User: Which surface does this nanobody cover on its target, a DUF2726 domain-containing protein from the Vibrio harveyi group?

Target: MTKPLWKVPLFKSEQERAFNQSLKEVFPNFFIYPNVAVSNLFDFEEIKGQLATGERDYFFKAIIDFVIYDPVDYTPKFFFEVDSVYHDTAEATIRDNKKNKFFDVAGITLHRVRLRSDSLTQKHDFIREIRNIIA

Starting nanobody: QVQLQESGGGLVQPGGSLRLSCAASGLLVNIINLSWYRQAPGKERELVATTQIPTGITQYADSVKGRFTISRDNAKNTVSLQMNSLKPEDTAVYYCNLVAYKGGLLRFYWGQGTQVTVSS

Folding the sequences together gives this model.
Amino acid sequence: MTKPLWKVPLFKSEQERAFNQSLKEVFPNFFIYPNVAVSNLFDFEEIKGQLATGERDYFFKAIIDFVIYDPVDYTPKFFFEVDSVYHDTAEATIRDNKKNKFFDVAGITLHRVRLRSDSLTQKHDFIREIRNIIA
Amino acid sequence: QVQLQESGGGLVQPGGSLRLSCAASGLLVNIINLSWYRQAPGKERELVATTQIPTGITQYADSVKGRFTISRDNAKNTVSLQMNSLKPEDTAVYYCNLVAYKGGLLRFYWGQGTQVTVSS
């Protein structure tokens, strides 16, 4: 049996790869879980009553860039989105608002880390930002 | 099964203070956050304050920032909301909420609510 002819990259950009490394430094024994479906975090039936129709439709498509699981109790504790400068379309804004809504109804912070330039990603800048978020 | 019970609501004059408490009982493991929500007549339920469990990071609605303080007593499985400088627009039913990770999912638990009325 032959392997598939293609692979979907785990990270869509070098900036995401750099952010993953920064997470490993800040959270050295935590489970860092990329590309987590919202439907793997929330039960649709439990949350749908607080969602508008378009938000309900997006629930099964929504992906969170990084979820950080505590190594002692195995619970998801931190939730991160890494946004590029090219993220500022109207469609991207609508999807971001829907993702925000899922977390807002749960009282859980979805942290958004904005890339300043696609030509420069600084590990130290990411580490500083992550540490400020969790301080 | 997890159960939440609010207390401390009542009638208070503008500028007054109240302290709400929420007692949690049942199997209380893997708690993600503890929160207070409120719902005024004719309005949607809104998040008032939340505290995250591993960090203690708190967040507040803009309308209550600087006036309300959320706090937790881990030993007694309680969360409290100190409400100072109360205004008529704070009138609502206040709900305690707990999110926990159970069965591979984030599960929501709600109290029955306690009425807060701010009136002259």
């Amino acid at each position: 049996m032959t392997k598939p002819l293609w692979k979907v990259p785990l990270f869509k950009s070098e900036q995401e790869r750099a952010f993953n490394q920064s997470l490993k430094e800040v959270f050295p024994n935590f489970f860092i879980y990329p590309n987590v479906a919202v439907s793997n975090l929330f039960d649709f039936e439990e949350i749908k009553g607080q969602l508008a129709t378009g938000e309900r439709d997006y629930f099964f498509k929504a992906i969170i860039d990084f979820v950080i699981y505590d190594p002692v109790d195995y619970t998801p504790k931190f939730f991160f989105e890494v946004d590029s400068v090219y993220h500022d379309t109207a469609e991207a804004t609508i999807r971001d608002n829907k993702k925000n809504k899922f977390f807002d109804v749960a009282g859980i912070t979805l942290h958004r880390v904005r890339l300043r330039s696609d030509s420069l990603t600084q590990k130290h800048d990411f580490i500083r930002e992550i540490r400020n978020i969790i301080a | 099964q997890v159960q939440l019970q609010e207390s401390g609501g009542g009638l208070v004059q503008p500028g007054g203070s109240l302290r709400l408490s929420c007692a949690a009982s049942g199997l209380l493991v893997n708690i993600i956050n503890l929160s207070w929500y409120r719902q005024a007549p004719g309005k949607e339920r809104e998040l008032v304050a939340t505290t995250q469990i591993p960090t203690g990071i708190t967040q507040y609605a803009d309308s209550v920032k600087g006036r309300f303080t959320i706090s937790r007593d881990n030993a007694k499985n309680t969360v409290s909301l100190q409400m100072n400088s109360l205004k008529p627009e704070d009138t609502a039913v206040y709900y305690c909420n707990l999110v926990a990770y159970k069965g591979g999912l984030l599960r929501f638990y709600w109290g029955q609510g306690t009425q807060v009325t701010v009136s002259s």

Expert: It covers a patch of helix, strand and loop. The nanobody's CDR3 lies against target residues L41 to E46 and Y74 to P76, while parts of CDR1, CDR2 and the framework meet the target's V105 to T109. Numbering is sequential along each chain, with no antibody scheme. Every structure and outcome here is a computational prediction, not a measurement. Each step is compared with the reference, the best design so far.

User: The binder's R107, in CDR3, forms salt bridges with the target's D43 and E46. What does R107L do?

Expert: It ranks far worse, and no reliable pose emerges. Leucine has no charge to offer the two carboxylates, which probably costs the loop an anchor.

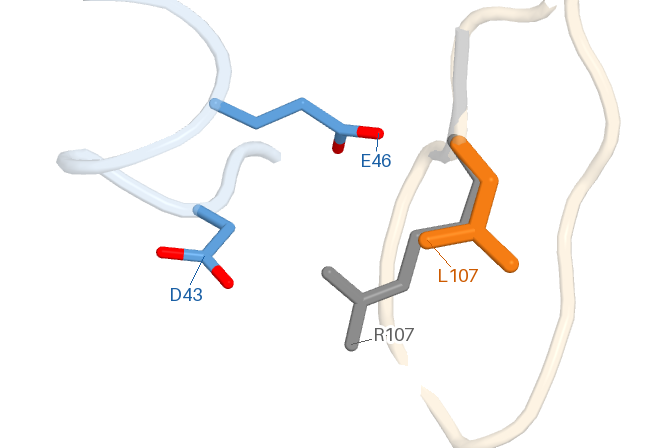
R107L near target D43 and E46, with the variant laid onto the earlier design's pose, the old side chain in gray, the new one in orange and target residues in blue. Each close-up shows one of several predicted models, with close polar atoms joined by dashes; the discussion ignores those that don't recur across predictions.

User: In CDR2, Q52 hydrogen-bonds to the target's G107 backbone. In CDR3, L106 rests on target L41 and F42 and makes a backbone-to-backbone hydrogen bond with L41. How does Q52E+L106I fare?

Expert: The pair scores far below the reference, with no dependable placement on the target. Glutamate loses glutamine's hydrogen-bond donor, and isoleucine branches closer to the backbone than leucine. Either could be responsible.

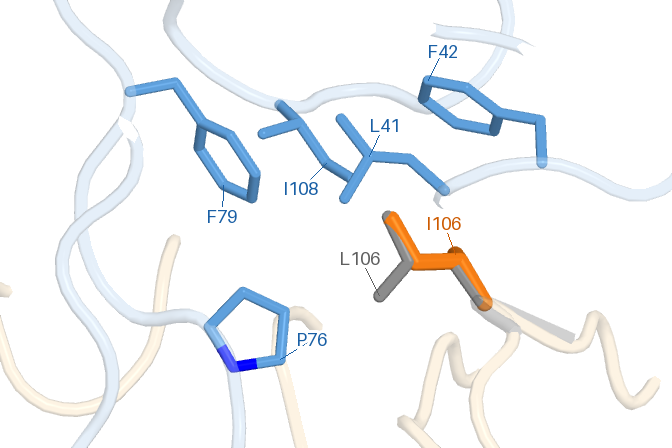
L106I with target L41, F42, P76, F79 and I108.

User: Y101, also in CDR3, lies against the target's Y74, T75 and P76. What about Y101T+R107Q, which also replaces the arginine paired with D43 and E46?

Expert: This ranks far worse, and its binding mode is uncertain. Threonine covers much less surface than an aromatic ring, and glutamine can hydrogen-bond but cannot form a salt bridge. The two effects cannot be separated here.

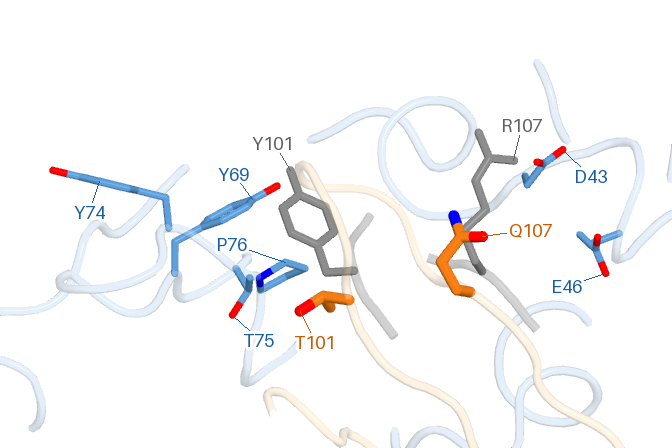
Y101T+R107Q with target D43, E46, Y69, Y74, T75 and P76.

User: The binder's G104 only grazes target N40. What happens with G104L?

Expert: The design falls far below the reference and has no trustworthy pose. So slight a contact does not explain that. Glycine may allow a CDR3 turn that leucine disfavors, or there may be no room for a side chain.

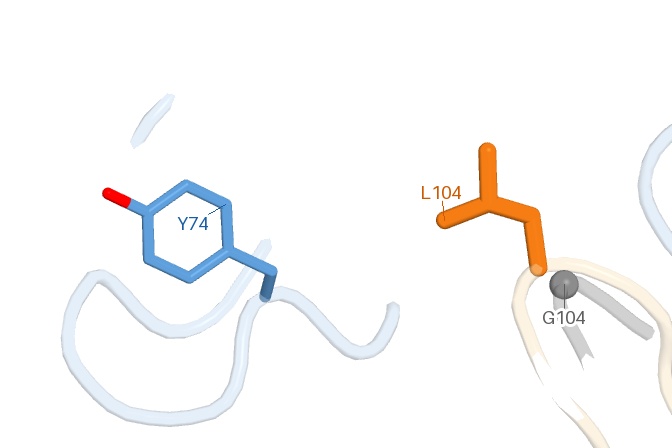
G104L with target Y74.

User: I57, in CDR2, just brushes I133, I134 and A135 at the target's C-terminal end. And I57R?

Expert: It ranks better and becomes the reference. R57 hydrogen-bonds to the backbone of I133 and A135, although the binder's Y37, L47 and T50 lose their contacts with target G107. A long side chain with several donors plausibly suits the exposed carbonyls where a helix ends.

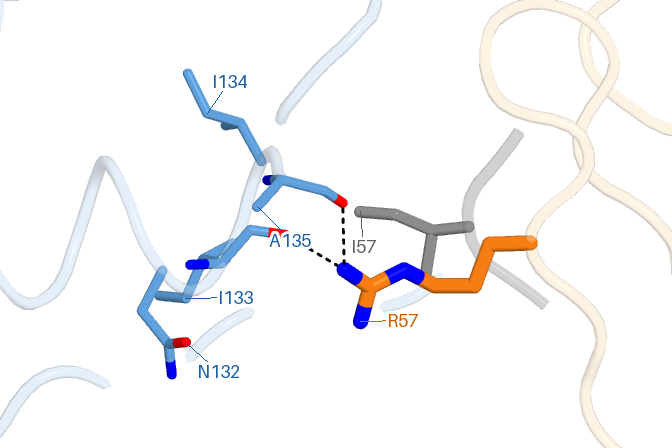
I57R with target N132, I133, I134 and A135.

User: In CDR1, N33 hydrogen-bonds to the backbone of target A106 and G107. How does N33S compare?

Expert: It scores below the reference. S33 keeps only the bond to A106, and R57 loses its bond to A135. New contacts from the binder's Q52, P54 and V99, with target T109, K77 and A106 respectively, do not make up the difference. Serine is probably too short to span both backbone sites.

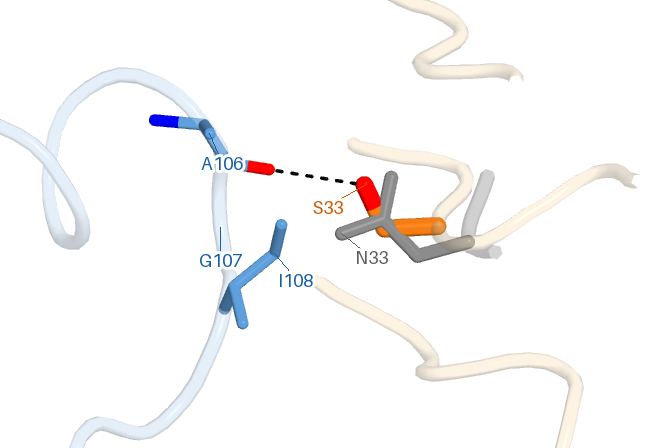
N33S with target A106, G107 and I108.

User: Back at the arginine that bridges target D43 and E46, what does R107K give?

Expert: A design that ranks worse. K107 holds the salt bridge to D43 but merely rests against E46. In this pose, arginine's broad guanidinium group seems better able to serve two acids than lysine's single amino group.

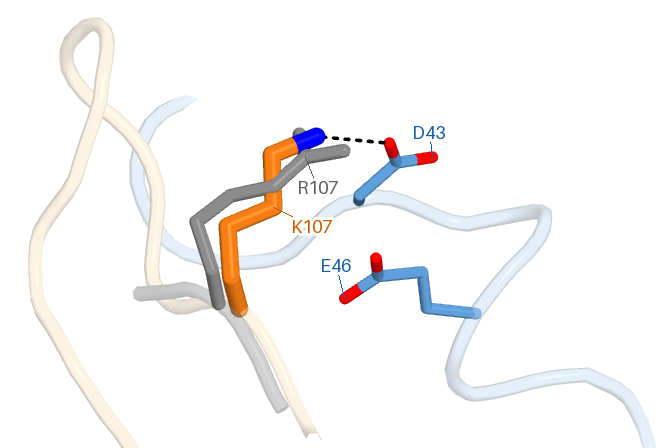
R107K with target D43 and E46.

User: The binder's I32 now sits against target I108, and Y101 still covers Y74, T75 and P76. What comes of I32M+Y101F?

Expert: The pair ranks about level with the reference and is not carried forward. F101 keeps all three contacts, suggesting that the ring matters more than the hydroxyl. M32 only skims target P76 and F79, while the binder's L106 picks up I108.

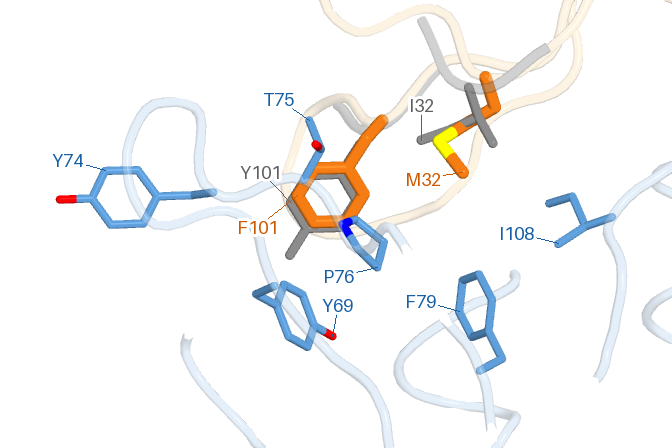
I32M+Y101F with target Y69, Y74, T75, P76, F79 and I108.

User: Y101M+L106Y changes both the ring on target Y74 to P76 and the leucine on L41 and F42. Where does it land?

Expert: Far below the reference, without a convincing pose. Methionine lacks the flat ring, and tyrosine may be too bulky or polar for leucine's place. Neither mutation can be blamed individually.

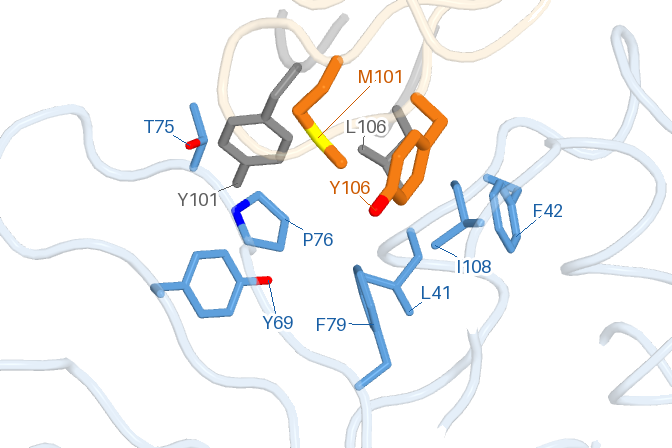
Y101M+L106Y with target L41, F42, Y69, T75, P76, F79 and I108.

User: Suppose R107G removes the side chain that pairs with target D43 and E46.

Expert: Then the design ranks far worse, and the prediction settles on no clear pose. Both salt bridges become impossible, and glycine may also loosen the loop.

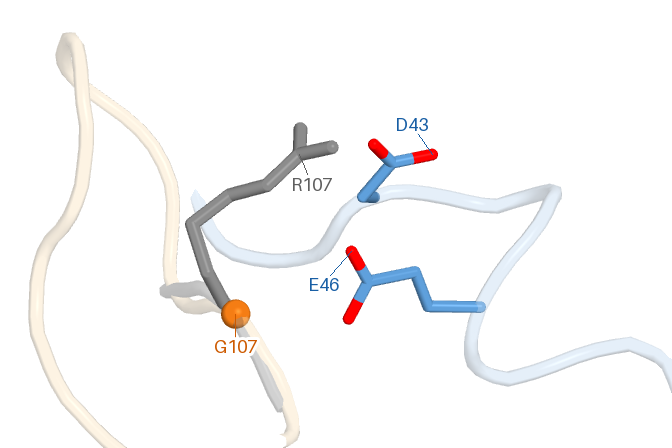
R107G with target D43 and E46.

User: And R107I, facing the same two acids?

Expert: That too scores far below the reference. I107 makes no consistent contact with the target. Binder Y101 also loses target Y74, L105 loses N40, and F108 loses a backbone hydrogen bond to E46. The charged residue appears to help hold the rest of CDR3 in place.

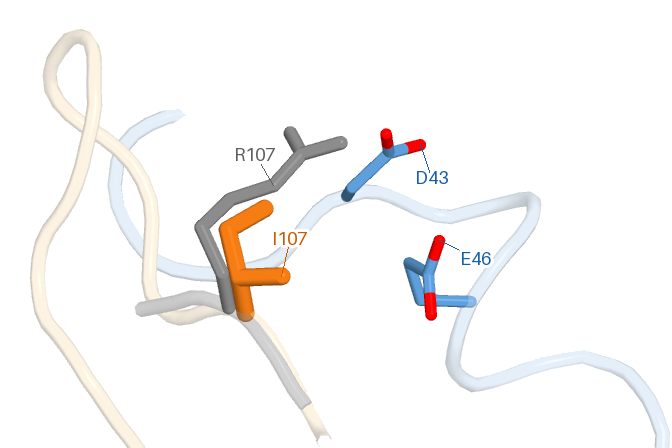
R107I with target D43 and E46.

User: What if N33S+R107K alters the hydrogen bonds to target A106 and G107 together with the salt bridges to D43 and E46?

Expert: The combination ranks far worse and cannot be placed reliably. Each mutation alone already scores below this reference, so weakening two separate anchors probably leaves too little to define the pose.

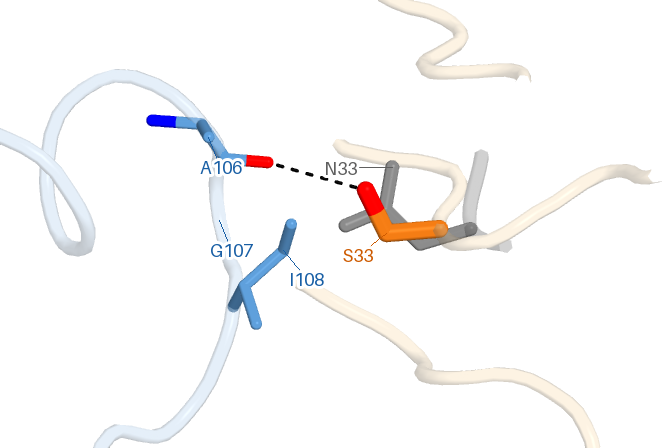
N33S with target A106, G107 and I108.

User: P54, in CDR2, makes only a glancing contact with target K77 in the reference. What does P54V change?

Expert: The ranking stays about the same, so the reference stands. V54 settles against K77 and the binder's T50 against target G107, but R57 loses its bond to A135. The gains and the loss may roughly cancel.

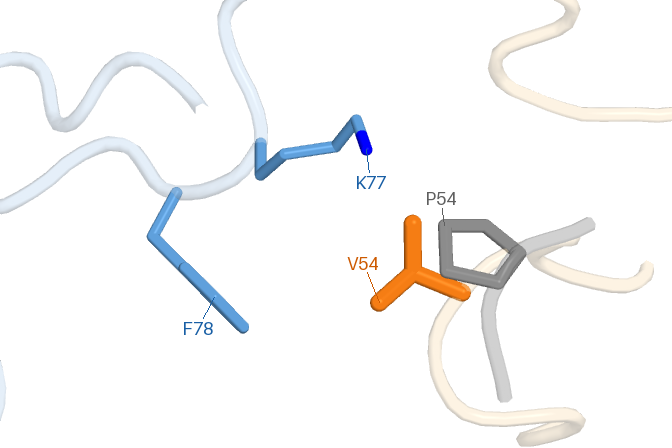
P54V with target K77 and F78.

User: How does N33H do in place of the asparagine bonded to the target's A106 and G107 backbone?

Expert: It scores far below the reference, with no credible pose. Histidine can hydrogen-bond, but its ring is larger and more rigid. Taken with serine, this suggests that asparagine's size and geometry fit this pose best of the three.

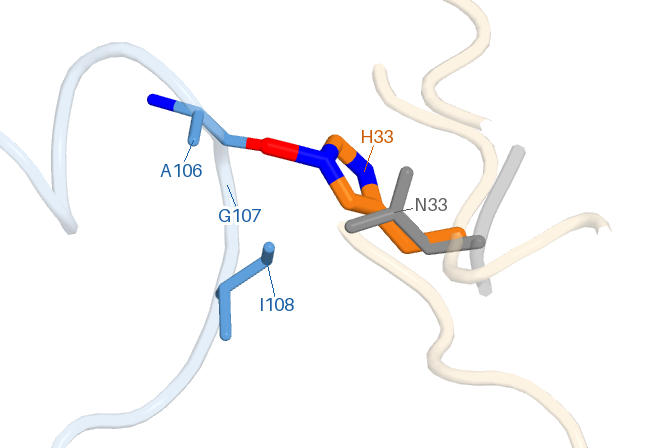
N33H with target A106, G107 and I108.

User: The binder's L105 spreads across target N40, L41, F42 and D43. What about L105V?

Expert: It ranks far worse. V105 reaches only L41 and F42. The shorter, beta-branched side chain covers less of this stretch and may also disturb the neighboring binder residues L106 and R107.

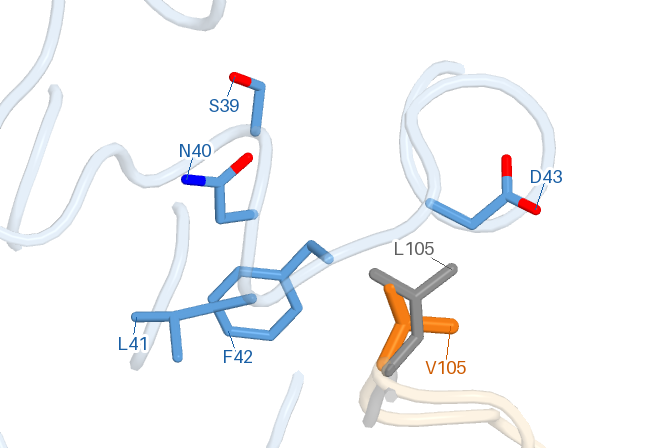
L105V with target S39, N40, L41, F42 and D43.

User: T55, in CDR2, has no lasting target contact in the reference, while R107 bridges D43 and E46. How does T55M+R107K fare?

Expert: It scores above the reference and replaces it. The pose shifts, K107 forms its salt bridge with E46, and M55 lightly touches target D70. Binder I32 moves from target I108 to K77, and Y37 engages target G107, while N33 loses both backbone bonds.

Since R107K alone ranks worse on the same background, T55M makes the difference in the presence of lysine. Its faint contact does not explain why, though it may favor the shifted pose. T55M is not tried alone, so lysine cannot be called an improvement over arginine.

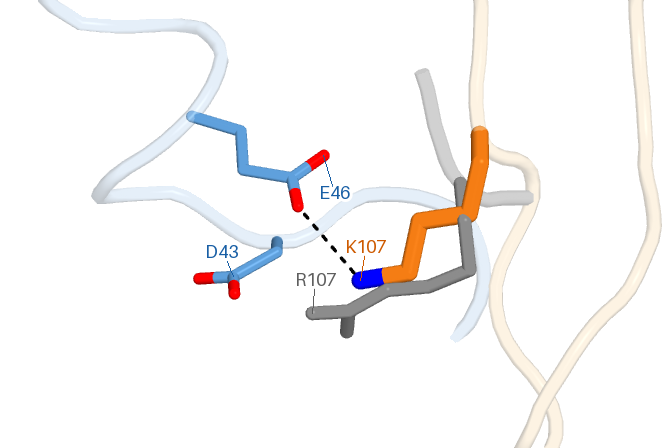
R107K with target D43 and E46.

User: Q52 now hydrogen-bonds to the target's K77 backbone. L106 keeps its backbone bond to L41 and nestles among L41, F42, P76, F79 and I108. What does Q52E+L106I do in this setting?

Expert: It ranks far worse here as well. The pose moves again, and E52 only grazes target T109. I106 retains the backbone bond and most of the packing but loses F79. Binder I32 trades target T75 and K77 for I108, Y37 loses its packing on G107, and N30 and N33 gain contacts with T75 and A106. The missing donor, the altered branching or both could account for the drop.

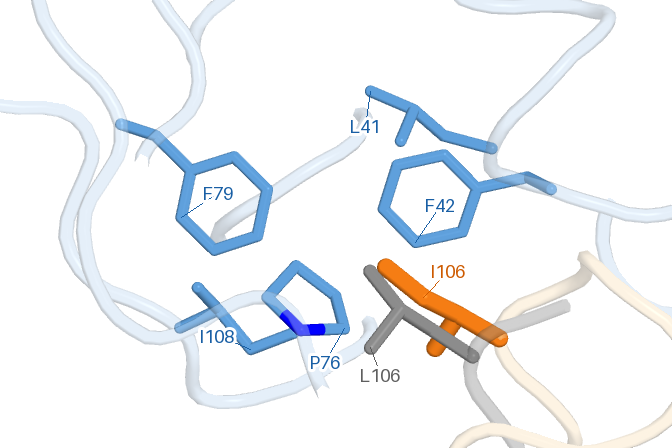
L106I with target L41, F42, P76, F79 and I108.

User: Which design comes out best overall?

Expert: The one carrying T55M+I57R+R107K. It ranks far better than the start, and its interface is predicted with confidence.

Its sequence is: QVQLQESGGGLVQPGGSLRLSCAASGLLVNIINLSWYRQAPGKERELVATTQIPMGRTQYADSVKGRFTISRDNAKNTVSLQMNSLKPEDTAVYYCNLVAYKGGLLKFYWGQGTQVTVSS

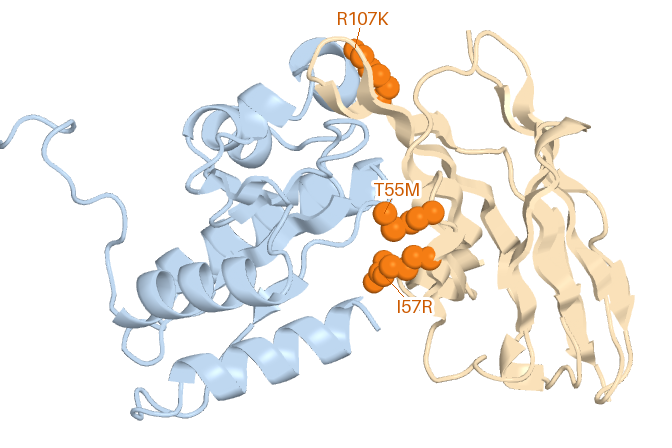
The whole final complex, with the target in pale blue, the binder in pale orange and side chains that differ from the start as orange spheres.

User: So what does this target want from a binder?

Expert: The predictions favor a CDR3 that combines hydrophobic packing with a positive charge. Leucine at binder position 105 covers target L41 to D43. Leucine at 106 sits among L41, F42, P76, F79 and I108 and pairs its backbone with L41. Position 107 needs a cation for the D43 and E46 patch: arginine, or lysine when accompanied by M55. Position 101 appears to suit an aromatic ring over T75 and P76, and F108 adds packing on target I47, V105 and A106.

Around that core, the predictions favor hydrogen bonds to exposed target backbone. R57 and Q59 reach the C-terminal end, Q52 reaches K77, and the binder's Y37, R45, N97 and W110 line the target's D104 to G107.

They argue against an uncharged residue at binder position 107, valine at 105, leucine in place of G104, and serine or histidine at 33, though that position is tested only before the pose shifts. Q52E+L106I, Y101T+R107Q and Y101M+L106Y are also disfavored, but only as pairs.